# Reading a minibinder interface on ferrous iron transport protein A

The binder covers a mixed surface on its target, ferrous iron transport protein A from Flavobacteriaceae. Helices, strands and loops all contribute, setting hydrophobic side chains among polar and charged ones.

Target sequence: MFEFFFYCLFLQCELNLNKVNTTLDLLKRNEKGVIADFDMHKVPLKLLEMGCLPGNAVELLEVAPLGDPIYFCINDTHLSIRKELAREIVVSLEGDLK

Starting binder, 93 residues: SHRVESAIITLKFYKRKALAPGGGLSQREVNKIARMLRRIIKSVDVSESLKKIVAKAIRELERAKRNRRSNQFIANAINALIFLMKYVRSRLQ

Predicted starting complex, target first:
Amino acid sequence: MFEFFFYCLFLQCELNLNKVNTTLDLLKRNEKGVIADFDMHKVPLKLLEMGCLPGNAVELLEVAPLGDPIYFCINDTHLSIRKELAREIVVSLEGDLK
Amino acid sequence: SHRVESAIITLKFYKRKALAPGGGLSQREVNKIARMLRRIIKSVDVSESLKKIVAKAIRELERAKRNRRSNQFIANAINALIFLMKYVRSRLQ
């Protein structure tokens, strides 16, 4: 069941777009992304300080047992982000991560 | 404010140059960007936290060039600085 949903989602991405935007709360394990432009006024300055900036690489590390917060690696910095804030941060799944 | 706006324009120019076919930025050009932005953050009336974030992003651009990162990586670092300068602009208005 899970693998079927994964295959369907993956095929849609591969067939229509080689480049997709998502949000941090929807980033999957083993997906790597680059933070894209987002509304700077919807996030606290602390997230910008921790490296949530357009152009920075991001990777999912872990989701807390209750589904919130979500742990990310952003340019080699580990940080936790509440799910409601993660929804506000756009990620491109294509880009030069190095 | 005039300096911040001018900096955004300058950063957009360098981002395009970094990504141009056969393009890229020299070490001298990265140094120019860094000096320009450091002068601005010293002079603007914004929080010390925001100044520290900008300073860190400047160092990330310098590190990326020193470590010979790709032109796309350099452009991404400049994009973060454009975003931050727009934030600074909004806090001055």

Every structure here is computed rather than measured, as is every gain, loss or tie.

At the start, I53 in binder helix 3 rests against target L45 and E49. In binder helix 4, N76, A80, F83, L84 and Y87 cover target F38, M40, L45, L48, L53, P54 and G55. Each round edits the running best, which is replaced only when a variant ranks better.

## Round 1: K86A

What happens when this helix 4 lysine shrinks to alanine?

Result: K86A ranks worse. The lysine only grazes target M40, yet without it the binder cannot be placed reliably. So light a contact does not explain the loss.

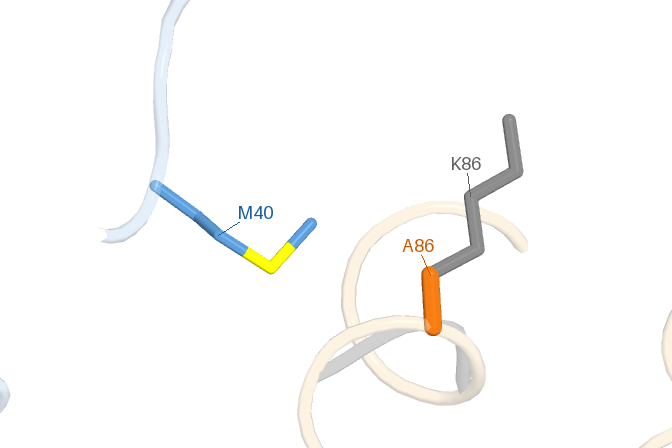
K86A near target M40, overlaid on the earlier pose, with the old side chain gray, the new one orange and target residues blue. Dashes in these pictures mark polar contacts in a single prediction; the description keeps to bonds found in a majority of the models.

## Round 2: Y87T

How does threonine compare with tyrosine one position along?

Result: The variant ranks worse. Y87 lies against target M40, L45 and L48, whereas T87 leaves the pose uncertain. A small polar residue probably suits this hydrophobic patch poorly.

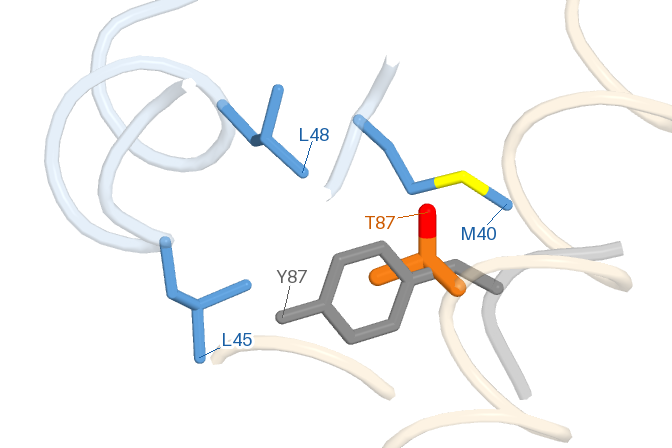
Y87T with target M40, L45 and L48.

## Round 3: F83L

Can leucine stand in for phenylalanine in helix 4?

Result: F83L ranks worse. The ring nestles among target F38, M40, L48, L53 and P54, and with leucine no dependable pose emerges. Though hydrophobic, leucine may lack the breadth to span these residues.

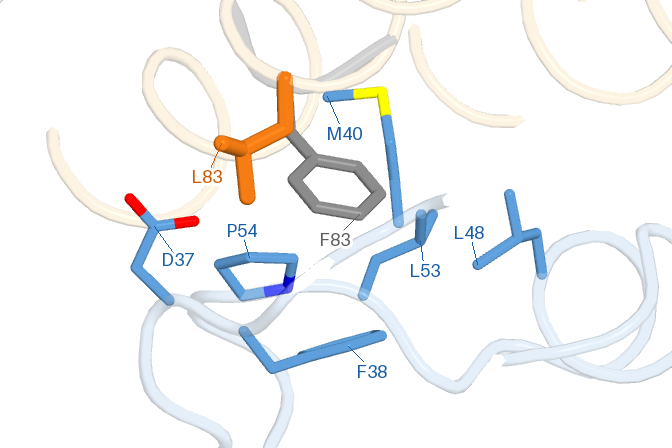
F83L overlaid on the earlier pose, with target F38, M40, L48, L53 and P54.

## Round 4: Q72K

Does a positive charge early in helix 4 matter?

Result: The ranking is about the same, and Q72 stays. Glutamine has no consistent partner in this design, and lysine merely brushes target E94, apparently too lightly to matter.

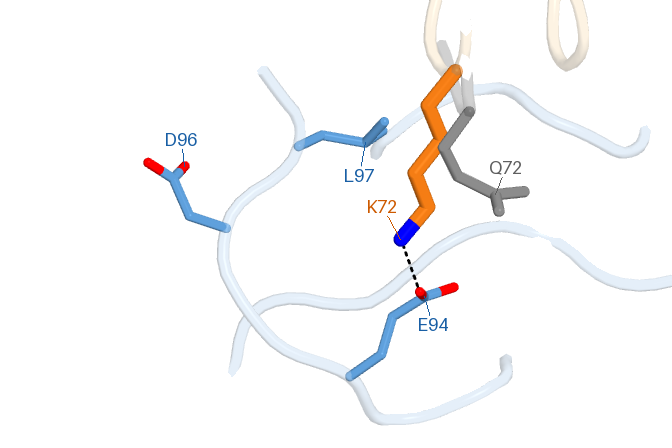
Q72K with target E94, D96 and L97.

## Round 5: A77K

What about lysine in place of alanine further along that helix?

Result: A77K ranks far better and becomes the running best. Alanine makes no lasting contact, but lysine reaches out to hydrogen-bond with target N56. Hydrogen bonds also appear between binder E60 and target N75, and between the backbones of binder A80 and target P54. The long donor side chain may help seat the surrounding interface.

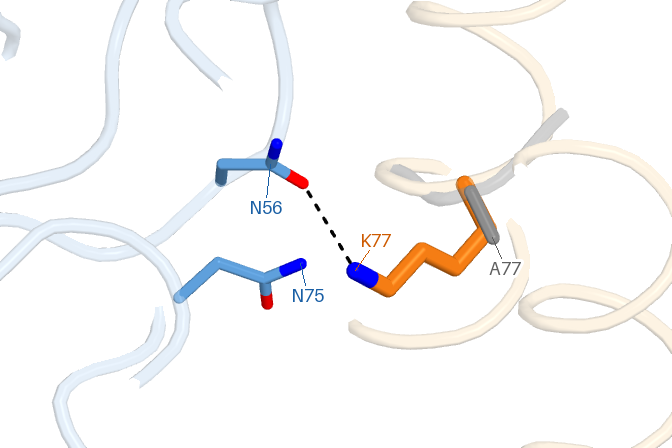
A77K with target N56 and N75.

## Round 6: K56L

What follows when a helix 3 lysine becomes leucine?

Result: This design ranks worse. K56 lightly touches target E49, while leucine finds no regular partner. Lost charge attraction is a plausible cost, despite a new contact between binder Y87 and target H41.

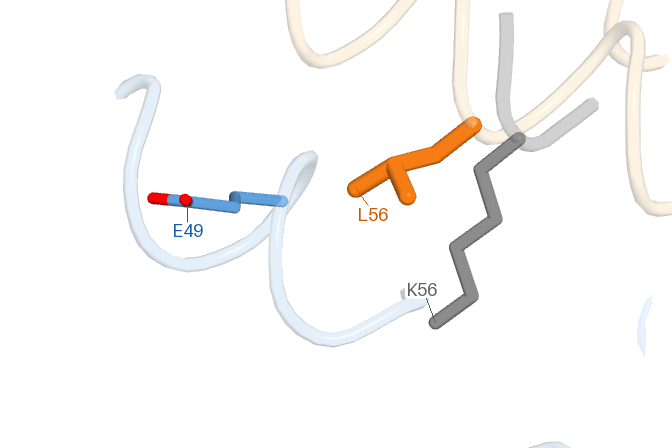
K56L with target E49.

## Round 7: A80W

How does tryptophan fare in the middle of helix 4?

Result: It ranks far worse. A80 shares a backbone hydrogen bond with target P54, but the variant has no trustworthy placement. Backbones this close probably leave little room for a bulky ring.

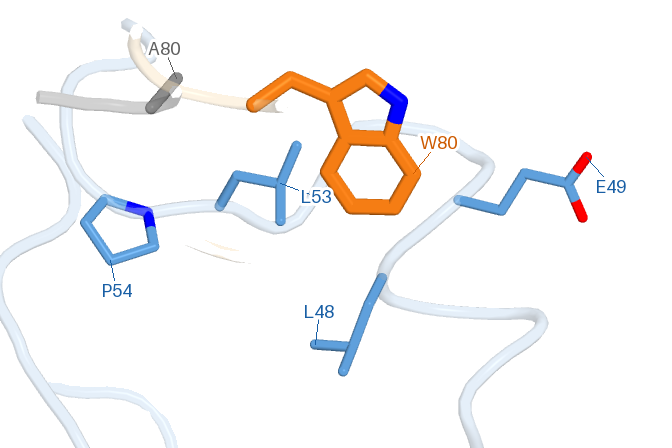
A80W with target L48, E49, L53 and P54.

## Round 8: N76H

Can histidine take over from asparagine a turn earlier?

Result: N76H ranks far worse. Both residues sit against target G55, and histidine also reaches target V34. The contacts give no clear reason for the drop, but touching more is evidently no guarantee of ranking better.

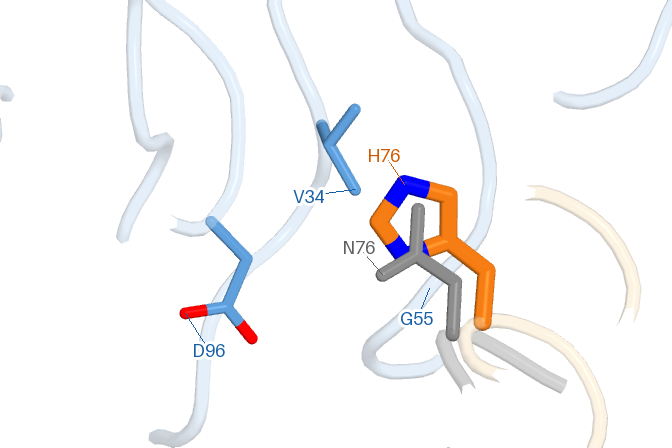
N76H with target V34, G55 and D96.

## Round 9: N76E

And glutamate at the same position?

Result: This too ranks far worse. Contact with target G55 remains, but binder E60 loses its hydrogen bond to target N75. Both replacements are larger than asparagine, suggesting a tight fit against the glycine.

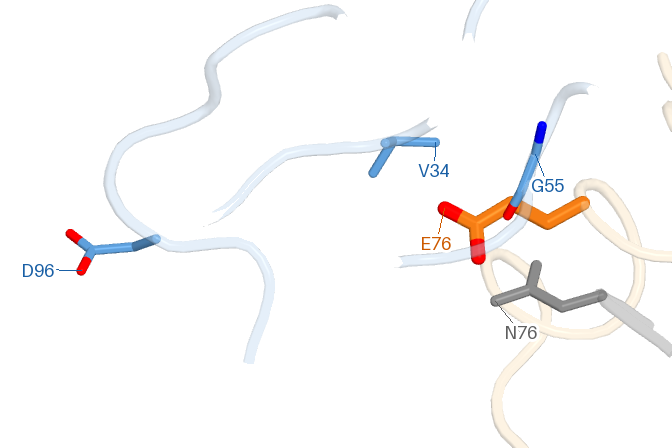
N76E with target V34, G55 and D96.

## Round 10: R69Y

What does tyrosine do in the loop before helix 4?

Result: The designs rank roughly level, so R69 stays. Arginine has no stable contact, and tyrosine leans on target K98 without evident benefit.

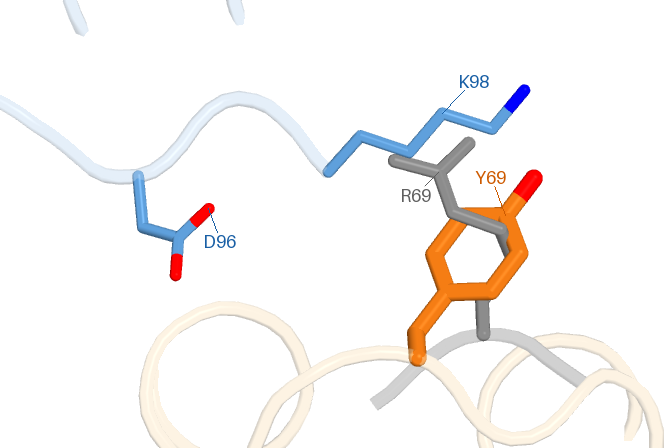
R69Y with target D96 and K98.

## Round 11: S49Q

What if a helix 3 serine lengthens to glutamine?

Result: S49Q ranks better and joins A77K in the running best. Serine only skims target L45. Glutamine settles against it and hydrogen-bonds to target E49, so its extra reach seems to serve both packing and polar pairing.

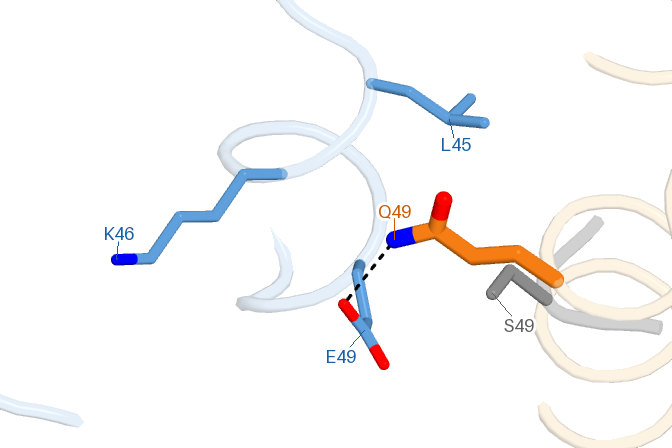
S49Q with target L45, K46 and E49.

## Round 12: E60H

How does histidine compare with glutamate later in helix 3?

Result: Histidine ranks worse. In this running best E60 only brushes target N56 and N75. H60 holds neither, and binder I53 loses contact with target L48. Glutamate, which accepts hydrogen bonds from amides, may help position the helix.

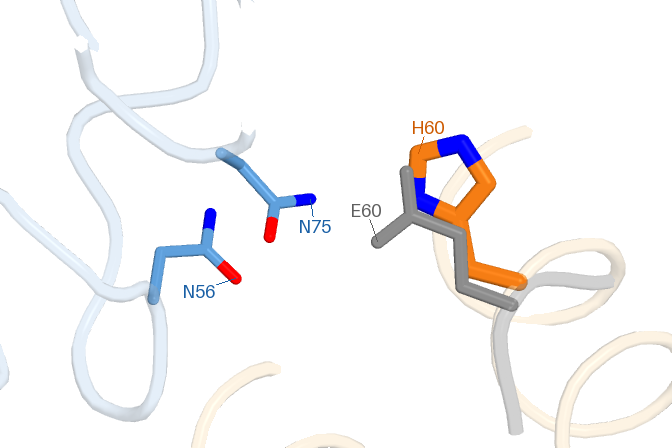
E60H with target N56 and N75.

## Round 13: A80M

Does flexible methionine suit position 80 in helix 4?

Result: A80M ranks worse. Like alanine it meets target L53, but the backbone hydrogen bond to target P54 disappears, as does binder I53's contact with target L48. The added bulk may hold the chains apart.

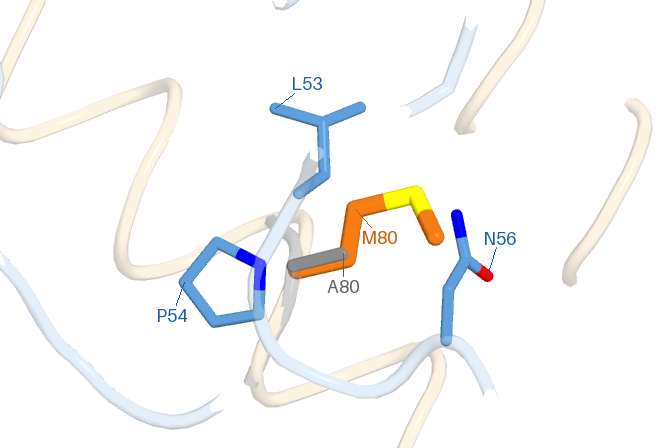
A80M with target L53, P54 and N56.

## Round 14: A80L

What about leucine there?

Result: Leucine ranks far worse. Alanine's fit against target L53 and P54 gives way to an uncertain pose. Crowding could explain all three replacements, with unbranched methionine adapting most easily.

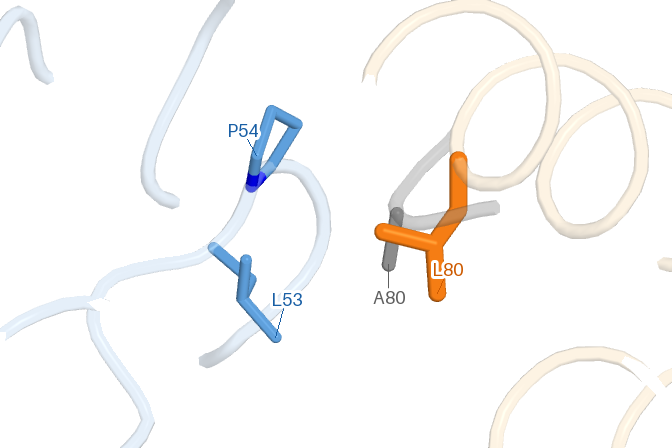
A80L with target L53 and P54.

## Round 15: K52R and Y87L

What comes of pairing arginine in helix 3 with leucine in helix 4?

Result: The pair ranks better, and both edits enter the running best. Where K52 has no persistent contact, R52 forms a salt bridge with target E49. L87 keeps tyrosine's contact with target M40 but gives up L45 and L48. Binder K15 and K56 gain hydrogen bonds to the backbones of target K98 and E49, respectively. The salt bridge may help, but neither edit can be credited alone.

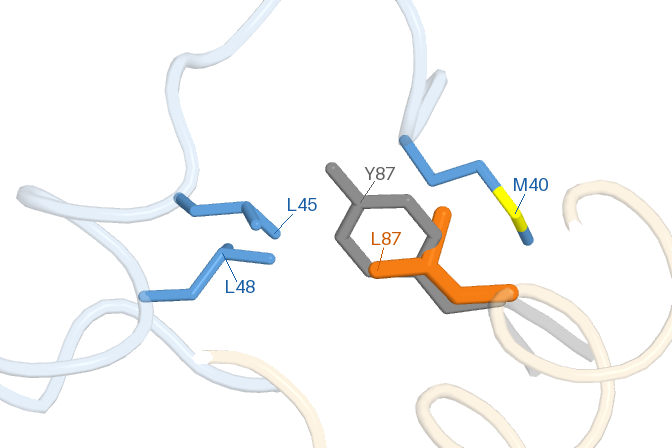
Y87L with target M40, L45 and L48.

## Round 16: L87V

Does trimming that leucine to valine change anything?

Result: L87V ranks about the same, and leucine stays. Both touch target M40. Binder R91 gains contact with target L45, while binder K56 loses its bond to the target E49 backbone. Valine resembles threonine in size, hinting that polarity is the trouble in round 2, although the surrounding designs differ.

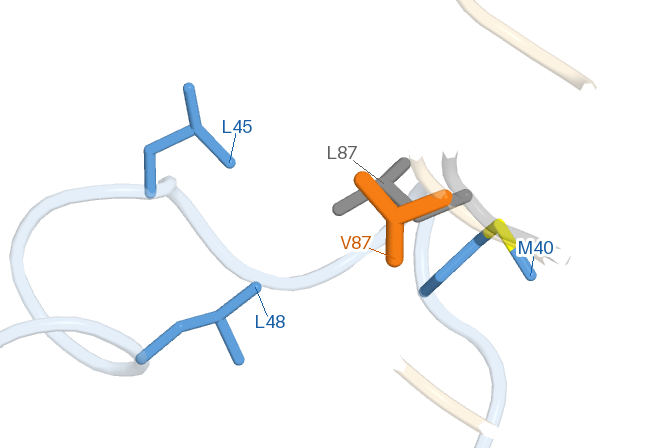
L87V with target M40, L45 and L48.

## Round 17: Q49R

What does a positive charge do at position 49 in helix 3?

Result: The ranking hardly moves, so glutamine remains. Arginine keeps the contact with target L45 and turns the hydrogen bond with target E49 into a salt bridge. With binder R52 already paired there, more charge may add little.

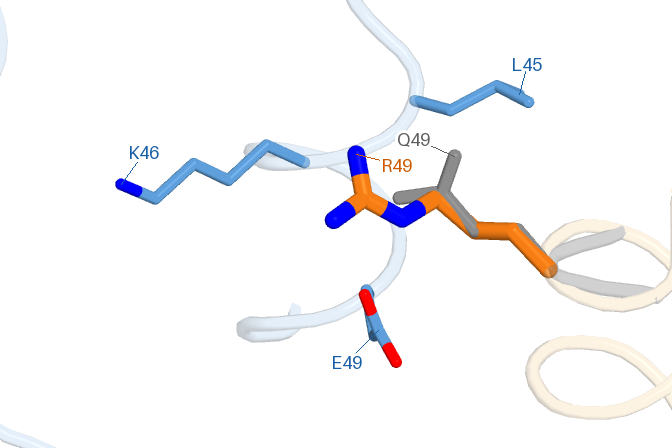
Q49R with target L45, K46 and E49.

## A77K, S49Q, K52R and Y87L together

The overall best is the round 15 design. It ranks far better than the start, and its interface is predicted with confidence.

Final sequence: SHRVESAIITLKFYKRKALAPGGGLSQREVNKIARMLRRIIKSVDVSEQLKRIVAKAIRELERAKRNRRSNQFIANKINALIFLMKLVRSRLQ

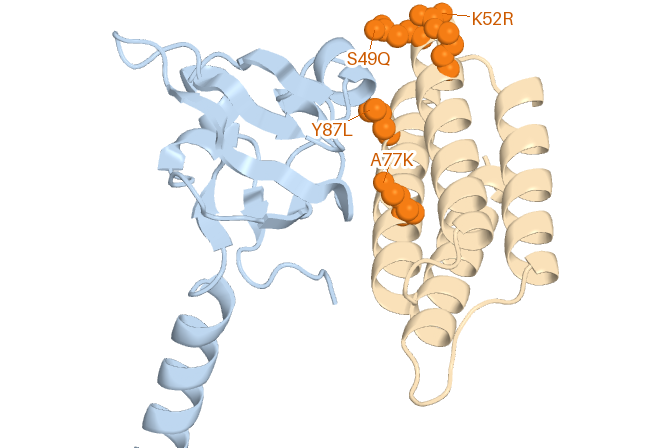
The final complex, with the target pale blue, the binder pale orange and side chains that differ from the start as orange spheres.

What, then, does this target want? In binder helix 4, the predictions favor a hydrophobic center: the broad ring of F83 among target F38, M40, L48, L53 and P54, with leucine or valine at 87 against target M40. They favor tiny alanine at 80, where the backbones meet, compact asparagine at 76 against target G55, and lysine at 77 donating hydrogen bonds to target N56 and N75.

In binder helix 3, they favor long polar or basic side chains around target E49: glutamine or arginine at 49, lysine at 56 and, on the evidence of a paired edit, arginine at 52. Binder L50 and I53 cover target L45, though neither is varied, and binder E60 pairs with target N75.

The predictions argue most strongly against larger side chains at binder positions 76 and 80. They also disfavor leucine at 83, threonine at 87, and the uncharged replacements tried for K56, E60 and K86.